Client: The target is a bacterial corrinoid adenosyltransferase: MKREKIYTRKGDLGTTSLGTGERVNKTDLRTSAYGTVDELNSTLGAARAFSTNADTRKLLLKIQNKIMNMMSMLAAKEQILTPTISEMDIVGMEKSIDYFNQFLPPISNFIIPGNNKPGAMLDIARTTCRRAEREVLRLSETEIVDPIIHKFLNRLSDLLFVLERIEYLINKIPENFWKK

The starting minibinder is: SEAERLAERNDAVEKEWLLALIAYAAKVWNDVETEQSRKDDREVRALLKEAMKTRGKPEDIEKGRKLIEAIRRAAQ

The predicted pose of the binder on its target:
């Protein structure tokens, strides 16, 4: 069996394949949205890899599976008739946020992120998630995109912020507040 | 001191609840909304509200432990 080249140079022209067989411009809005969601999944993976809490790792892996489903939806230019992201995912995240918020003091100042490795990764995932939402919304201005996608990303960024604060609380790591 | 011992106990109970709630979130994510799931949600919220209002009284600690155990079993 001959070994195929790892590269084909077709991407060097600023085009790539999204899994539908259609060649698209690397800088177009769909490629940007897909790429940022792909990056979000990597940052979630980093947060999971650094987490020492097995339950947090399970939750992050479940989130990553949902992000894989989102990438499949973004790669398809056609409406997926039976999507694997639904309003129940939003409800599930909202319930979790509400439960966790009972233990978190109100925020009166900006929190400076990075007080431990898992928290730092969760904050990177949060900000990447916010950028992914913006890229999806930008795409949706010119193409049909299931609105559940940006709703999921919007709520997920809230959940990631809450999970970061819970990470500090569980490990008795004080939060650094911006001194103003 | 006695205040330090009480604070450590409350911290331990809070940690147990947070871990149980994380496990619950991982278990019940993607569940179809049912009448049972709405009842479970109301019960969890009610217990959390009482625990936060009473600031860890002994009877609330025991209720919290039982909820933690139930959530962990459901998360299996």

Consultant: All structures and binding effects here are computed predictions, not measurements.

Client: Does I22M compromise binding relative to the starting design?

Consultant: No, it is predicted to match it. The binder's Ile22 rests against target Asp55, Leu59 and Phe100. Methionine gives up Leu59 and reaches Thr56, Ile166 and Ile170. Elsewhere, binder Trp29 meets target Lys66, while a hydrogen bond to target Lys62 and a salt bridge to Lys95 disappear. Gains and losses may cancel, and the start remains the working design.

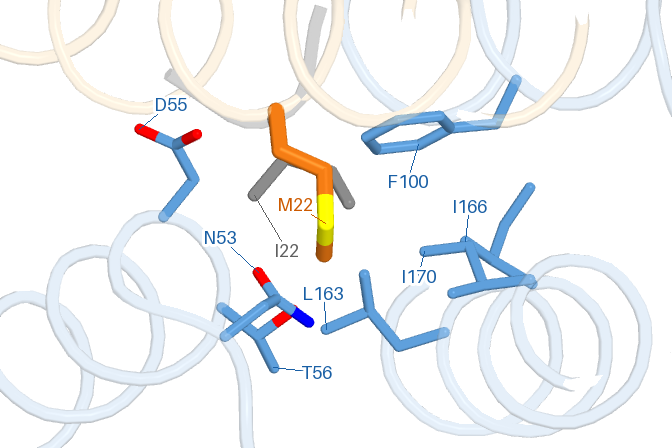
I22M near target Asp55, Phe100 and Ile170, with the old side chain gray, the new one orange and target residues blue. The close-ups each come from a single predicted structure, whose polar contacts are dashed; a bond that most other predictions lack is treated as absent in the text.

Client: What's the likely effect of V44W+L48I?

Consultant: Likely no real change. On the binder's second helix, tryptophan lies against target Tyr99 just as valine does, so its bulk finds no new partner. Isoleucine at 48 keeps target Tyr99 and Gln102 but loses Phe103. Neither change is kept.

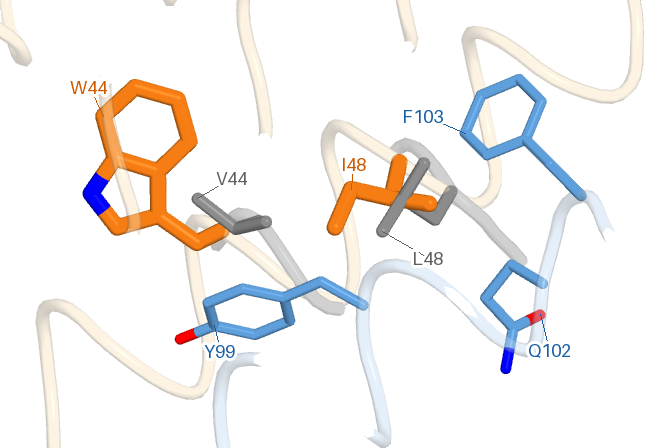
V44W+L48I beside target Tyr99, Gln102 and Phe103.

Client: Is W29M a gain-of-affinity substitution?

Consultant: Yes, predicted affinity improves greatly. Trp29, on the binder's first helix, contacts target Leu59, Lys62, Ile63, Met93, Phe152 and Leu159 and hydrogen-bonds to Asp89. Methionine sits against target Lys62, Lys66 and Met93, with a backbone hydrogen bond to Lys62. Other contacts shift too: binder Val28 meets target Gly92, and binder Arg55 bonds to the backbone of target Gln102, while binder Glu33 loses its salt bridge.

Since methionine touches less, the benefit may lie in fit: a slim, flexible side chain could settle between these target helices more easily than a rigid ring. This candidate becomes the working design.

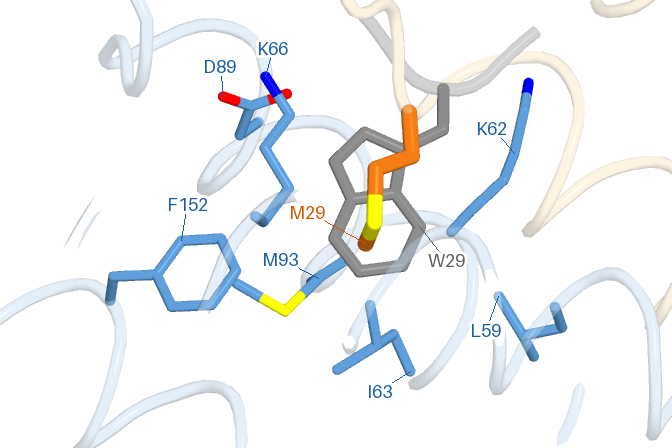
W29M among target Leu59, Lys62, Lys66, Asp89, Met93 and Phe152.

Client: In which direction does W17I+V28L shift affinity?

Consultant: Upward; affinity likely rises a great deal. Both changes lie on the first helix. Isoleucine keeps tryptophan's contact with target Phe103 using less bulk, while leucine, longer than valine, adds target Lys95 to Gly92. Binder Ile22, Val44 and Leu48 gain contacts with target Thr56, Tyr99 and Phe103 respectively, though binder Arg55 loses its bond to Gln102. The helices may seat better, but neither change can be credited alone. Both enter the working design.

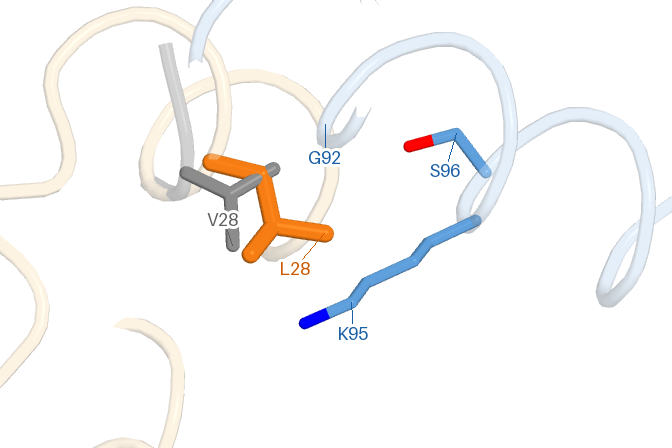
V28L beside target Gly92, Lys95 and Ser96.

Client: What happens when the binder carries D31G?

Consultant: Binding probably stays level. The binder's Asp31 sits in a loop with no lasting target contact, and glycine only grazes target Met88 and Asp89. There seems little to lose by removing the charge, and the working design stands.

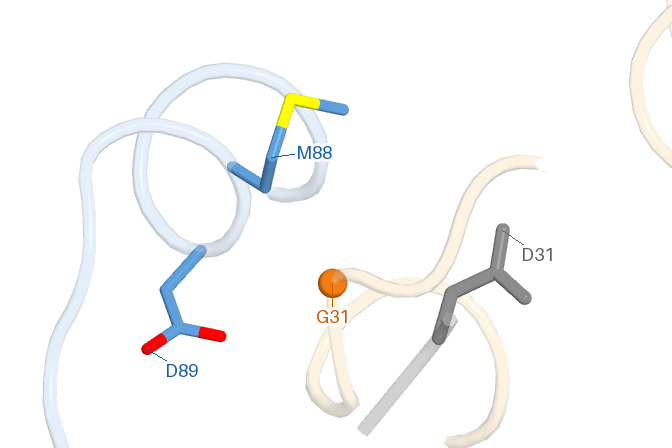
D31G near target Met88 and Asp89.

Client: Suppose A26G is introduced. What happens to binding?

Consultant: Probably little change at all. Alanine's methyl group touches target Leu59; glycine instead makes a backbone hydrogen bond to target Lys62. Binder Met29 also loses a contact it has in the working design, with target Phe152. The bond may offset the lost packing. Alanine stays.

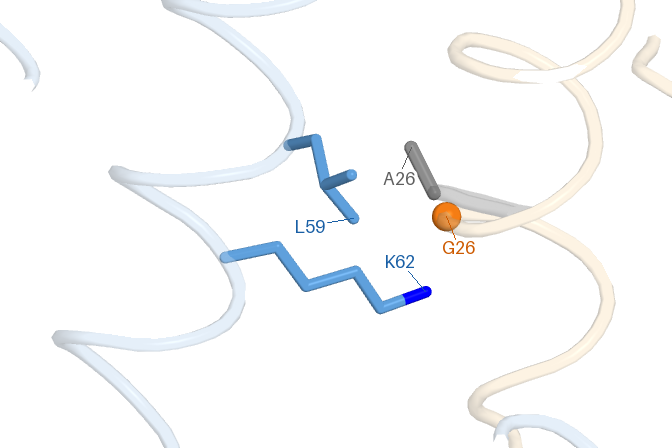
A26G beside target Leu59 and Lys62.

Client: Does E14L compromise binding relative to the working design?

Consultant: No, it is expected to match it. Glutamate and leucine both lean on target Phe103 from the first helix. Glutamate's carbon stem may already supply what that ring needs, and the change is left out.

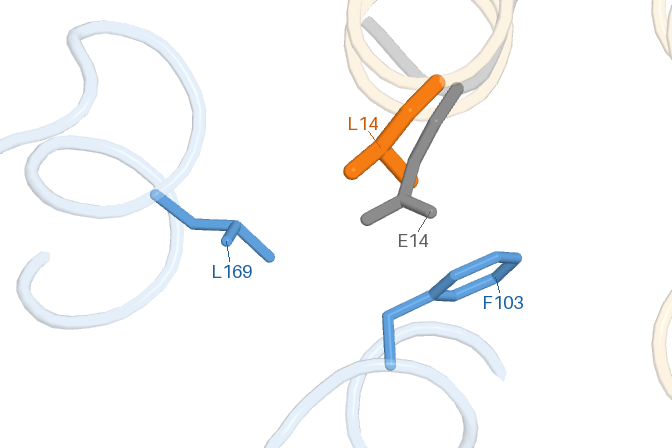
E14L near target Phe103 and Leu169.

Client: What's the likely effect of A25K?

Consultant: Likely a large loss in binding. Ala25, on the binder's first helix, tucks against target Leu59. Lysine also reaches target Gly92, Met93 and Ser96, but its binder neighbours give way: Ile22, Leu28 and Met29 lose target Thr56, Gly92 and Met93 respectively. A long side chain probably crowds this spot and buries a charge without a salt bridge. The working design keeps alanine.

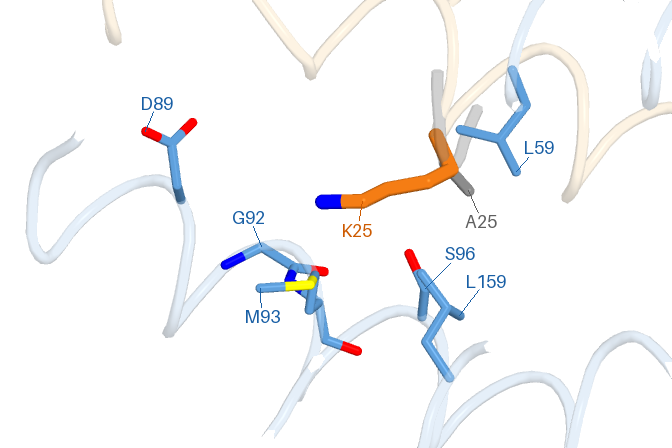
A25K among target Leu59, Gly92, Met93 and Ser96.

Client: Is D60Y a gain-of-affinity substitution?

Consultant: Yes, modelled affinity improves. Asp60, on the binder's third helix, has no stable target contact. Tyrosine only brushes target Phe103, and binder Arg72 loses its salt bridge to target Asp55. An aromatic ring may suit the surroundings of Phe103 better than a carboxylate, but the contacts don't really explain the gain. The change joins the working design.

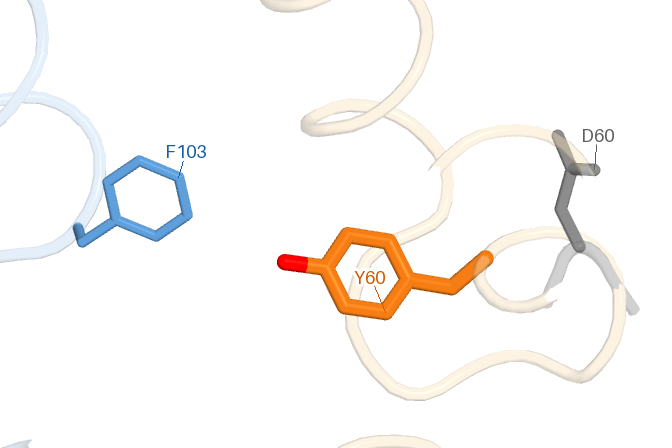
D60Y near target Phe103.

Client: Which way does L19G+I22L shift affinity?

Consultant: Neither way; affinity is likely unchanged. Glycine at 19 drops leucine's contact with target Asn53 and scarcely reaches Asp55. Leucine at 22 holds target Asp55 and Phe100 but lets go of Thr56 and Leu59. This stretch of the first helix appears to tolerate lighter packing. Neither change is carried forward.

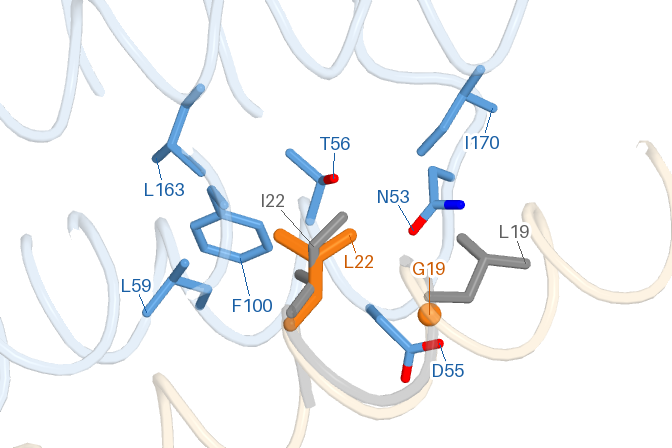
L19G+I22L near target Asn53, Asp55, Thr56, Leu59 and Phe100.

Client: What happens when the binder carries Y24W?

Consultant: Binding probably stays level. Either aromatic ring lies against target Tyr99. Binder Arg45 gains a salt bridge to target Asp98 and binder Ala23 meets target Asp55, while binder Asp41 loses its salt bridge to target Lys95 and its backbone hydrogen bond to Tyr99. It looks like an even trade, and tyrosine stays.

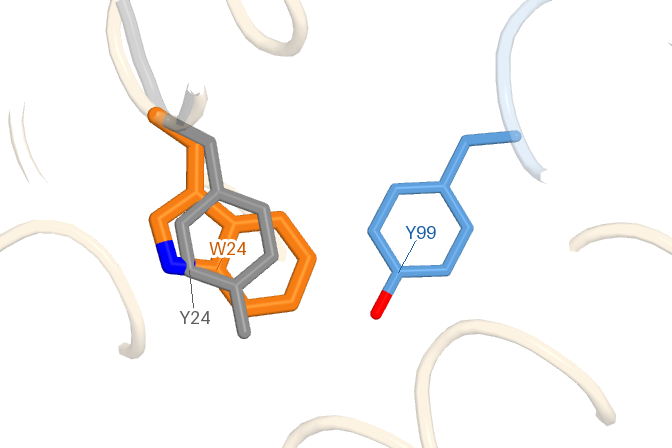
Y24W beside target Tyr99.

Client: Suppose L28N is introduced. How does binding respond?

Consultant: Probably hardly at all. Asparagine keeps leucine's contact with target Gly92 and loses the one with Lys95. That suggests leucine's reach to Lys95 is not essential in this design, though leucine is retained.

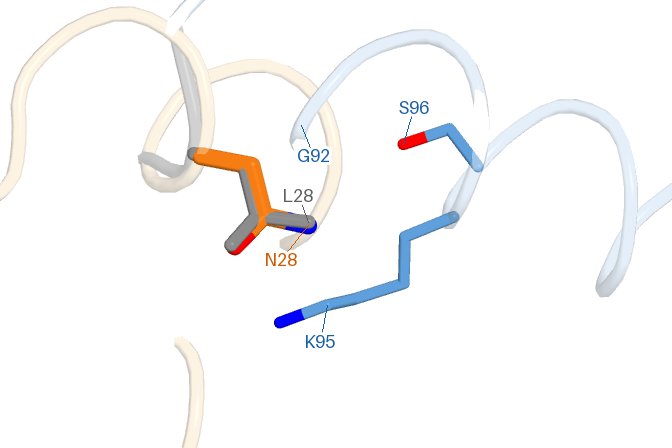
L28N beside target Gly92, Lys95 and Ser96.

Client: Does A75L compromise binding?

Consultant: No, predicted binding matches the working design. Neither side chain steadily engages the target from this end of the third helix, so the added hydrophobic surface has no partner. Binder Asp41 loses its backbone hydrogen bond to target Tyr99 at no evident cost. The change is set aside.

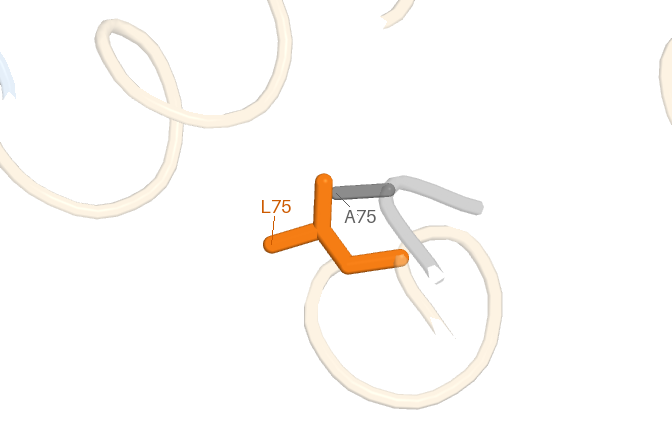
A75L, with no target residue close enough to be drawn.

Client: What's the likely effect of D11Q?

Consultant: Likely no real change. Asp11, early in the binder's first helix, forms a salt bridge with Lys172 in a target loop. Neutral glutamine hydrogen-bonds to the same lysine, so a polar partner may be enough. Aspartate remains.

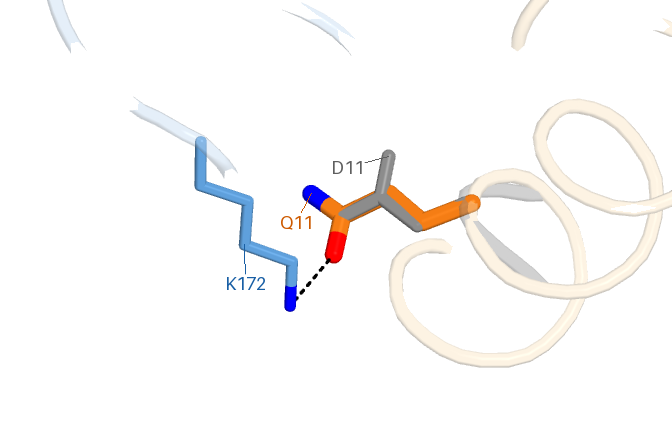
D11Q beside target Lys172.

Client: Is V44L a gain-of-affinity substitution?

Consultant: No, computed affinity is unchanged. Leucine, like valine, rests on target Tyr99. Binder Arg45 leaves that ring for a salt bridge with target Asp98, while binder Asp41 loses its salt bridge to target Lys95 and its backbone bond to Tyr99. These polar arrangements seem interchangeable, and valine stays.

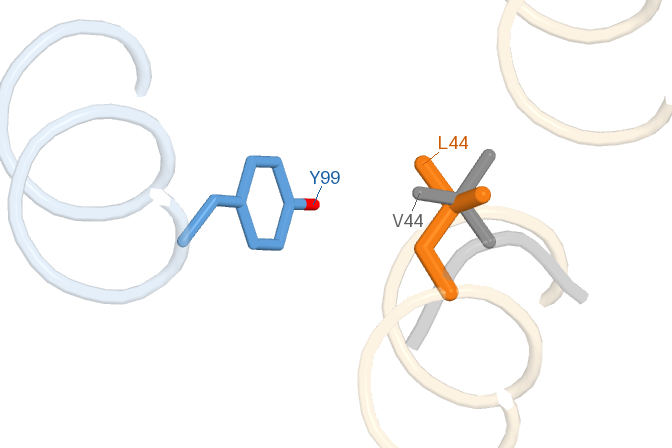
V44L beside target Tyr99.

Client: Which candidate ranks highest overall?

Consultant: The one carrying W17I+V28L+W29M+D60Y, predicted to bind far better than the start: SEAERLAERNDAVEKEILLALIAYAAKLMNDVETEQSRKDDREVRALLKEAMKTRGKPEYIEKGRKLIEAIRRAAQ

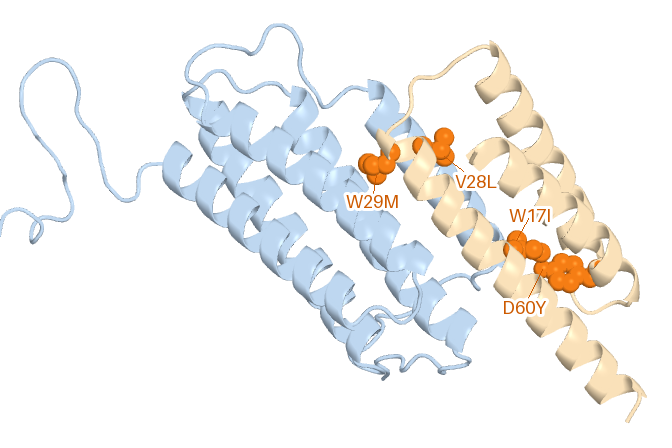
The whole final complex, with the target pale blue, the binder pale orange and side chains that differ from the start as orange spheres.

Client: What does this target want from a binder?

Consultant: The predictions favor a largely hydrophobic face laid across the target's helices. Binder Ile17, Leu18, Leu21, Ile22, Tyr24, Val44, Leu48 and Met52 cover the aromatic patch formed by target Tyr99, Phe100 and Phe103, although positions 18, 21 and 52 are never varied here. Binder Ala25 and Ala26 meet target Leu59, and binder Met29 meets target Lys62, Met93 and Phe152.

Fit appears to matter more than bulk. In the binder, the predictions favor flexible methionine over tryptophan at 29, small alanine at 25, isoleucine at 17 together with leucine at 28, and tyrosine over aspartate at 60. Binder Asp11 pairs with target Lys172, and binder Glu33 and Asp41 with target Lys95, but individual salt bridges seem dispensable.

Extra size or hydrophobicity at binder positions 14, 24, 44 and 75 brings no predicted benefit. The clearest thing to avoid is lysine at 25 and, by inference, other long or charged side chains where the first helix lies so close to the target.